A helical minibinder against the chemotaxis protein CheX

A glutamate lay at the center of the site on CheX, a charged side chain on a helical face flanked by loops bearing hydrophobic residues. The binder facing it had 63 residues and two helices. All structures and binding effects described here were predicted by computation, and none is an experimental finding.

Target sequence: MKAAHINPFLNSTLKLMENMIGRMPMPGQKSLLQNFHSHRWDVSGIIGVTGNAEGIIAIRMTKNMVEKLLAASGVFFSDVDEFNELTNSMIGEIANVIAGNALSDISQYNLNITVPIVIQGKDHTIAWPHNNPVIVIPFSSAFGPFEVCVSLKENLVRSFA

Starting binder: MRRRPRPEENPKRFRGLLKLLLFLLETTKRIAKNSSPRFVRNRFYFFTKFMPLLIKKLIKLLE

That glutamate, target E93, initially formed a salt bridge with binder R43 and touched binder L24, F46 and F50. To one side, binder K57, K60 and L61 gathered around target F76; to the other, binder F39 met target L103 and I113. Each trial altered the best design so far, called the baseline.

In trial 1, the predicted effect of L17I/N34K/R43I/F46W on binding was a large improvement. On the second helix, F46 had touched only target E93, whereas W46 also spread over N88, S89, G92, P116 and V118 and hydrogen-bonded to the P116 backbone. Glycine leaves room on a helix surface, which plausibly suited the broad indole. Binder position 43 exchanged its salt bridge for contacts with target N96 and I113, K34 settled against target S104, and I17 kept the leucine's contacts. The pose also shifted, and no replacement could be credited alone. All four entered the baseline.

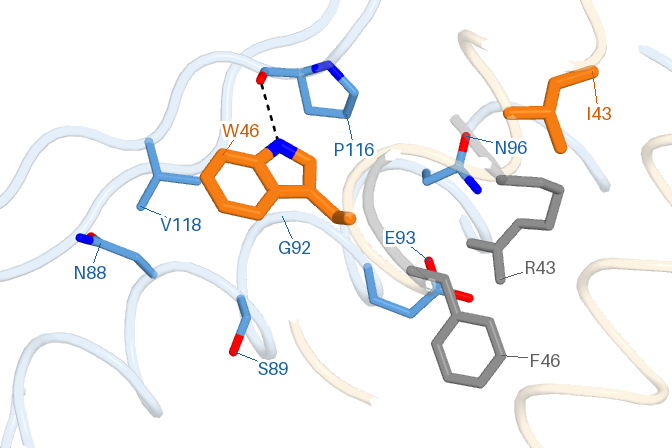
F46W and R43I near target G92, E93, N96 and P116, with the old binder laid onto the new pose, old side chains gray, new ones orange and target residues blue. The close-ups each come from a single predicted structure, whose polar contacts are dashed; a bond that most other predictions lack is treated as absent in the text.

Trial 2, G16A/L20F/L54F/K57F, gave a far weaker predicted hit than the baseline. The variant could not be placed reliably. Binder K57 had made a salt bridge with target E82 and a hydrogen bond to the F76 backbone, neither possible for a phenylalanine side chain. Larger rings at binder positions 20 and 54 may also have crowded target S73 and V75.

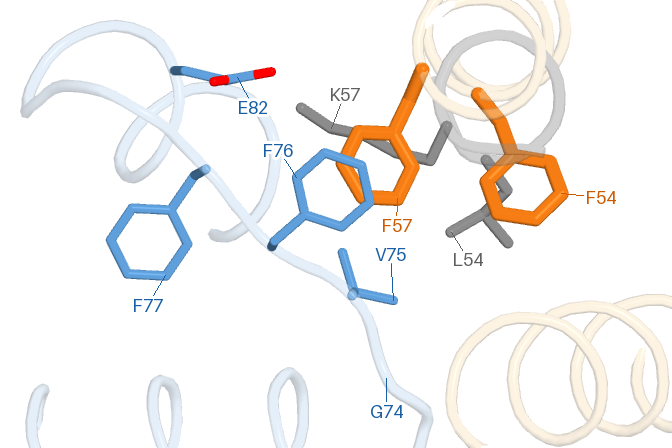
K57F and L54F, laid onto the earlier pose, near target V75, F76 and E82.

What R38G produced in trial 3 was much weaker predicted binding. Neither residue held a steady contact with the target, so the contacts did not explain the loss. Glycine may have loosened the start of the binder's second helix.

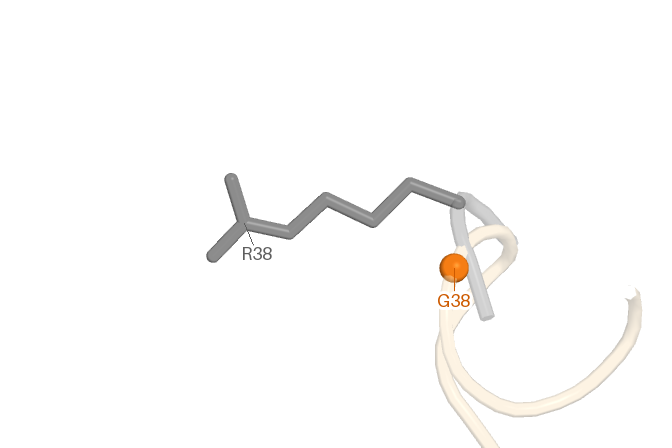
R38G, with no target residue close enough to draw.

In trial 4, the binder with F39I was predicted to underperform the baseline. The phenylalanine had rested on target N112, while isoleucine met I113. Binder I43 lost its own contact with I113, and W46 its hydrogen bond to target P116, suggesting that the shorter, branched side chain changed how the second helix sat.

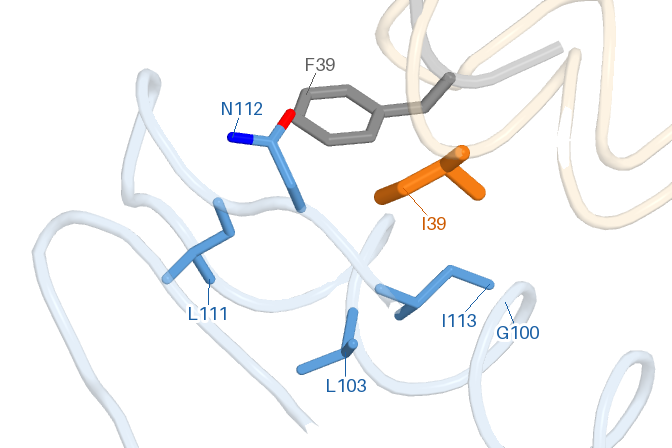
F39I near target N112 and I113, with the old binder laid onto the new pose.

The R2Y/L20W/S36D/K49H change of trial 5 seemed to hurt predicted binding badly. No dependable pose emerged. Binder L20 had lain against target S73, while the other three residues only grazed CheX. As in trial 2, an aromatic ring at position 20 may have been too bulky, though neither trial isolated it.

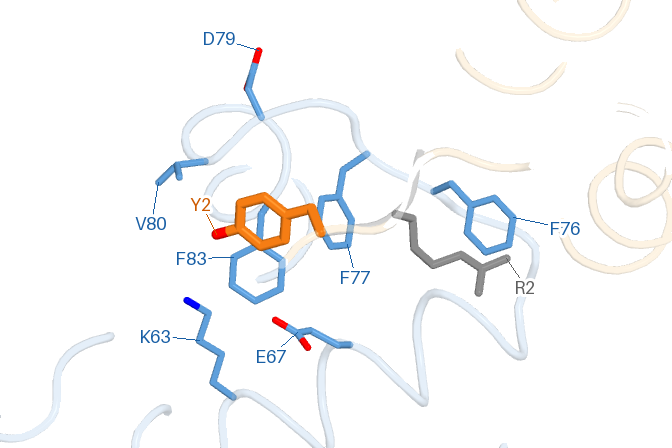
R2Y near target F76, F77, D79 and V80.

In trial 6, the effect of R2S/P5E/G16A/F39M was a reduction in computed binding. Like isoleucine before it, M39 moved from target N112 to I113, which binder I43 ceased to touch. Binder A16 reached target S73 as L20 left it, and binder L61 lost target F76, although E5 retained the proline's contact there. Any of these shifts could have contributed.

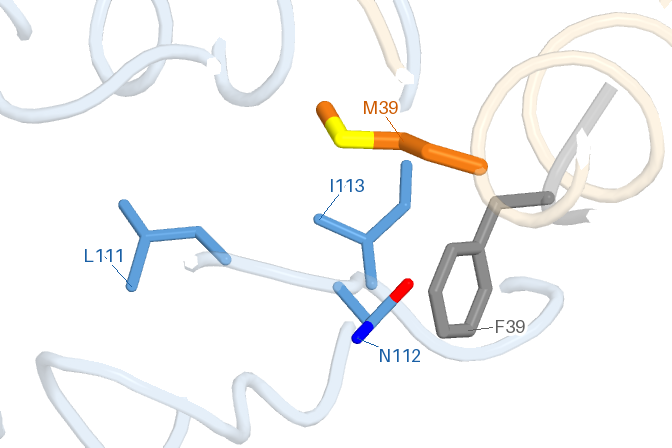
F39M beside target L111, N112 and I113.

With T28H, trial 7 yielded a weaker predicted hit. On the first helix, histidine preserved the threonine's hydrogen bond to target E93 and added packing against it. Nearby, however, binder I31 lost target V97, and contacts around binder F39 rearranged. The ring perhaps fitted only at its neighbors' expense.

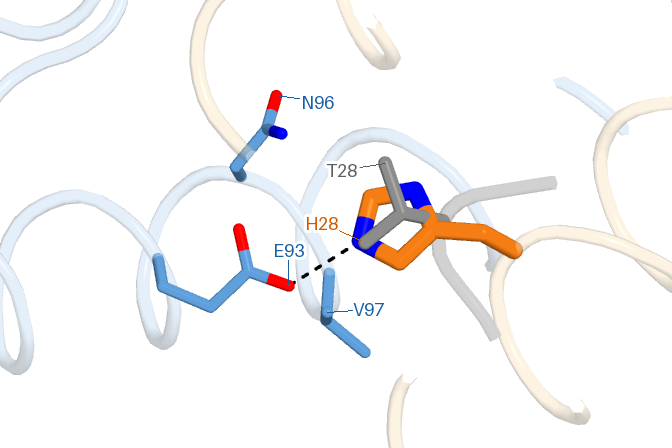
T28H beside target E93, N96 and V97.

What P52S produced in trial 8 was tighter modelled binding. Neither residue steadily touched CheX, but position 52 lay within the second helix, where proline cannot donate a backbone hydrogen bond. Serine may have let the helix settle better. Binder S36 gained a hydrogen bond to target N112, and F39 added packing on target G100 and I113, while some contact with target E93 was lost. S52 was carried into the baseline.

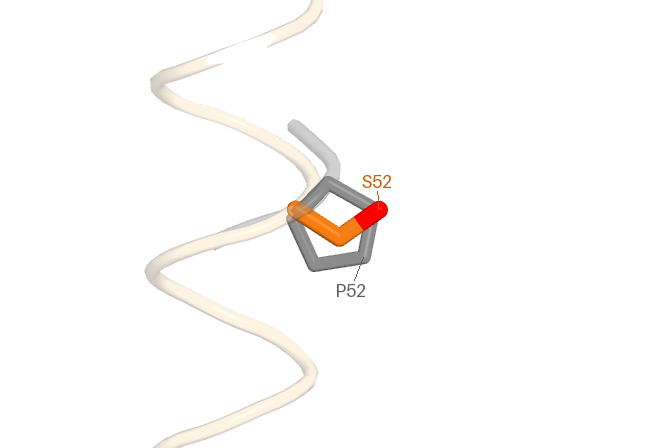
P52S, with no target residue near enough to show.

The binder with L62K, in trial 9, underperformed this new baseline in the prediction. The position, near the C terminus, made no lasting target contact with either side chain. Far away, binder F39 lost target G100 and I113, and N42 lost its hydrogen bond to the target I113 backbone. The local contacts offered no reason why.

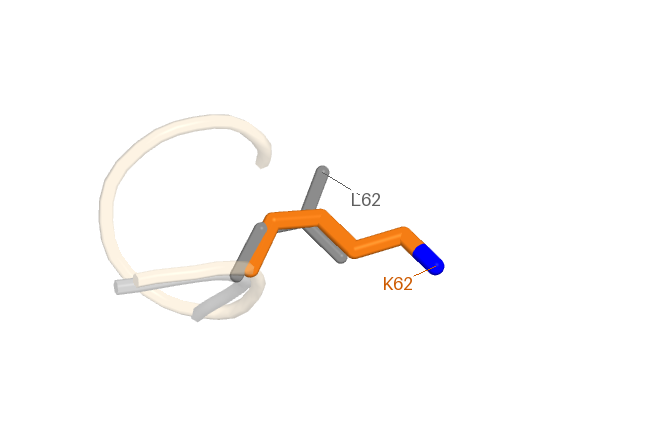
L62K, with no target residue within drawing range.

In trial 10, F23D appeared to hurt modelled binding greatly. The ring had extended from the first helix onto target L16 and N19. Aspartate hydrogen-bonded to N19 but abandoned L16, and a small charged group was probably a poor substitute for nonpolar cover over a leucine.

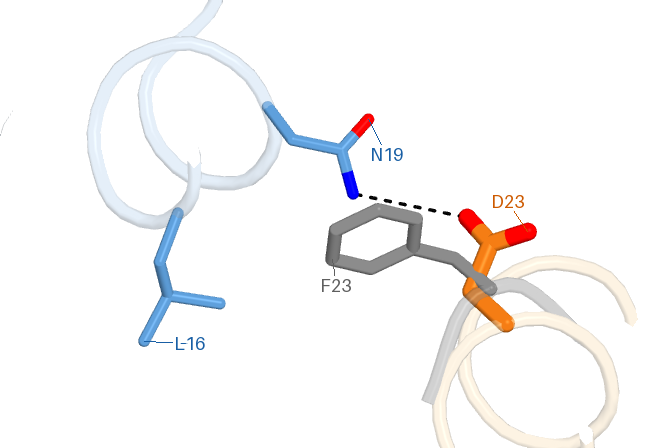
F23D beside target L16 and N19.

The predicted effect of R2Y/I17N/T27E/F39M in trial 11 was about neutral. Binder E27 kept its contact with target V97 and added a salt bridge to K15 and a hydrogen bond to N101. Binder N17 retained the backbone bond to target S73 but lost G74 and V75, M39 gave up target G100 and L103, and Y2 left target F77. Gains and losses may have cancelled, and the baseline was unchanged.

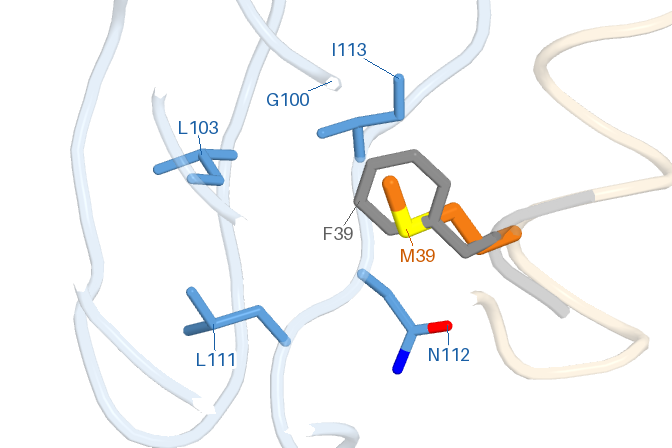
F39M near target G100, L103, N112 and I113.

Trial 12, I31T, gave a weaker computed hit. On the first helix, isoleucine had spanned target V97, G100 and N101. Threonine hydrogen-bonded to N101 but no longer reached V97. As at binder position 23, a new polar bond apparently failed to repay lost hydrophobic packing.

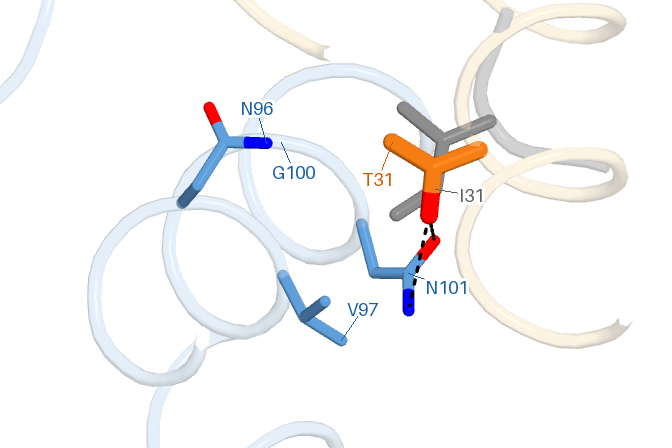
I31T beside target V97, G100 and N101.

What R2Y/S36M/F39L/K57D produced in trial 13 was far weaker predicted binding, with no trustworthy pose. Methionine could not be expected to keep the serine's hydrogen bond to target N112, and leucine removed the ring beside target L103. Aspartate at binder position 57 would have faced target E82 with a like charge. That repulsion was a plausible cause, but was not tested separately.

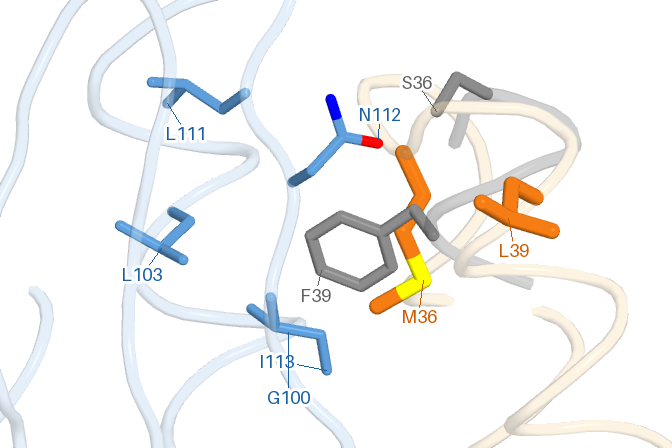
F39L and S36M, laid onto the earlier pose, near target L103, N112 and I113.

In trial 14, the binder with F47R was predicted to fall short of the baseline. Arginine lay against target E93, as phenylalanine had, and added a salt bridge to it. Yet binder I17, L20 and T27 lost target V75, S73 and V97, respectively. Accommodating the charge may have disturbed the first helix.

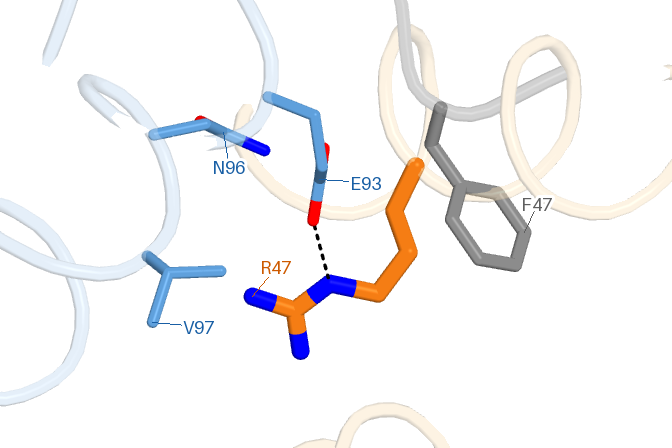
F47R beside target E93, N96 and V97.

The L61Q change of trial 15 seemed to hurt computed binding severely. Leucine, near the end of the second helix, had pressed against target F76, whereas glutamine merely brushed G74. Binder K57 also lost its packing on F76, suggesting that a polar replacement unsettled the cluster around that ring.

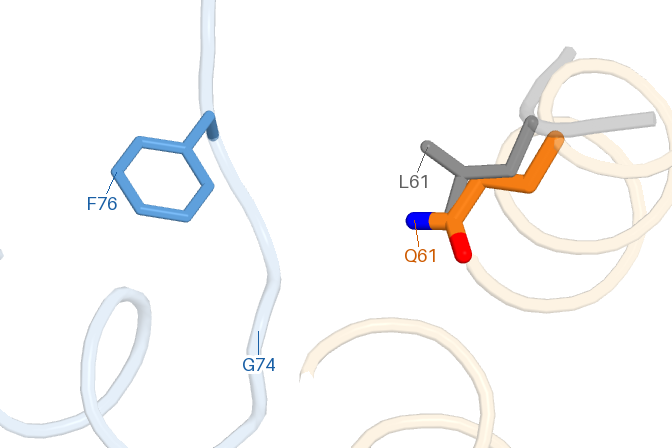
L61Q near target G74 and F76.

In trial 16, the effect of L61P was a reduction in predicted binding. Proline made no steady target contact, and binder K60 also left target F76, again consistent with a need for nonpolar packing there. Binder R13 gained contact with the ring, which may partly explain why the loss was smaller than with glutamine.

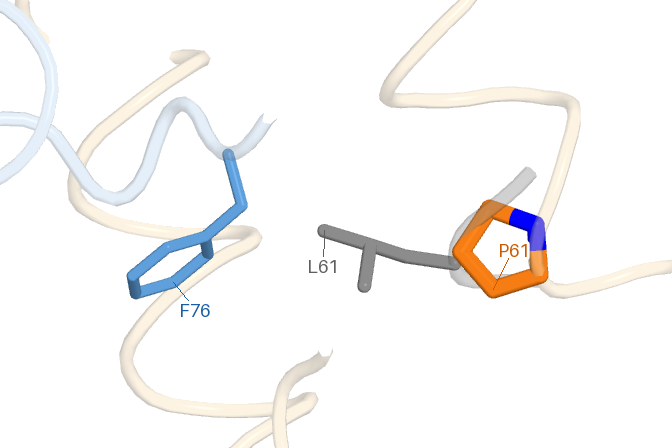
L61P near target F76.

Trial 17, I17L/I43Q/Y45W/W46S, gave a much weaker predicted hit. Binder L17 and W45 kept their predecessors' contacts, and Q43 added to those of isoleucine. S46 hydrogen-bonded to target E93 but lost N88, S89, G92, V118 and the bond to the P116 backbone. Removal of the indole was the likeliest cause, though it was not isolated.

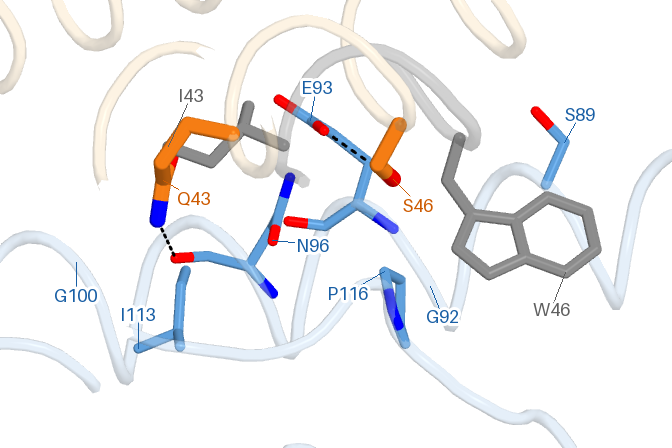
W46S and I43Q near target G92, E93, N96 and P116.

What F23I/S36H/W46F/K49Y produced in trial 18 was much weaker modelled binding, and the pose was too uncertain to read. The binder had given up the ring over target L16, the serine bonded to target N112 and the indole beside target P116, while adding bulk near target S89. These effects could not be separated.

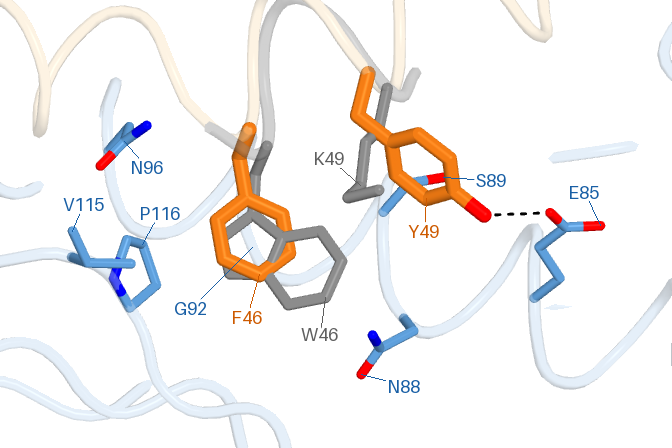
W46F and K49Y near target N88, S89, G92 and P116.

The best design overall came from trial 8. It carried L17I/N34K/R43I/F46W/P52S and was predicted to bind far better than the start, with a confidently modelled interface.

Final binder: MRRRPRPEENPKRFRGILKLLLFLLETTKRIAKKSSPRFVRNIFYWFTKFMSLLIKKLIKLLE

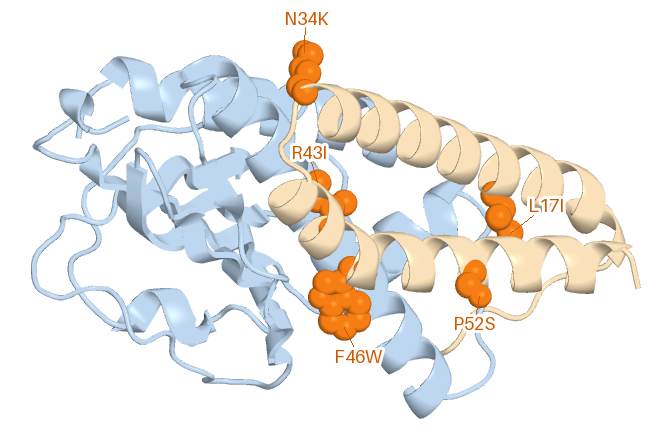
The final complex, with CheX pale blue, the binder pale orange and side chains that differ from the start as orange spheres.

The predictions favored broad hydrophobic coverage of CheX. Single replacements supported binder F23 over target L16, I31 over target V97, F39 beside target N112 and L61 against target F76. Beside target E93, they favored a small threonine at binder position 28 and phenylalanine at 47. Combined replacements pointed, less conclusively, to tryptophan at binder position 46, between target G92 and P116, and lysine at 57, opposite target E82.

The predictions disfavored glycine at 38, proline at 52 and lysine at 62 in the binder's second helix, even without steady target contact, and possibly aromatic bulk at 20. Above all, they argued against trading a well-seated nonpolar side chain for a polar one, even when the exchange added a hydrogen bond or a salt bridge.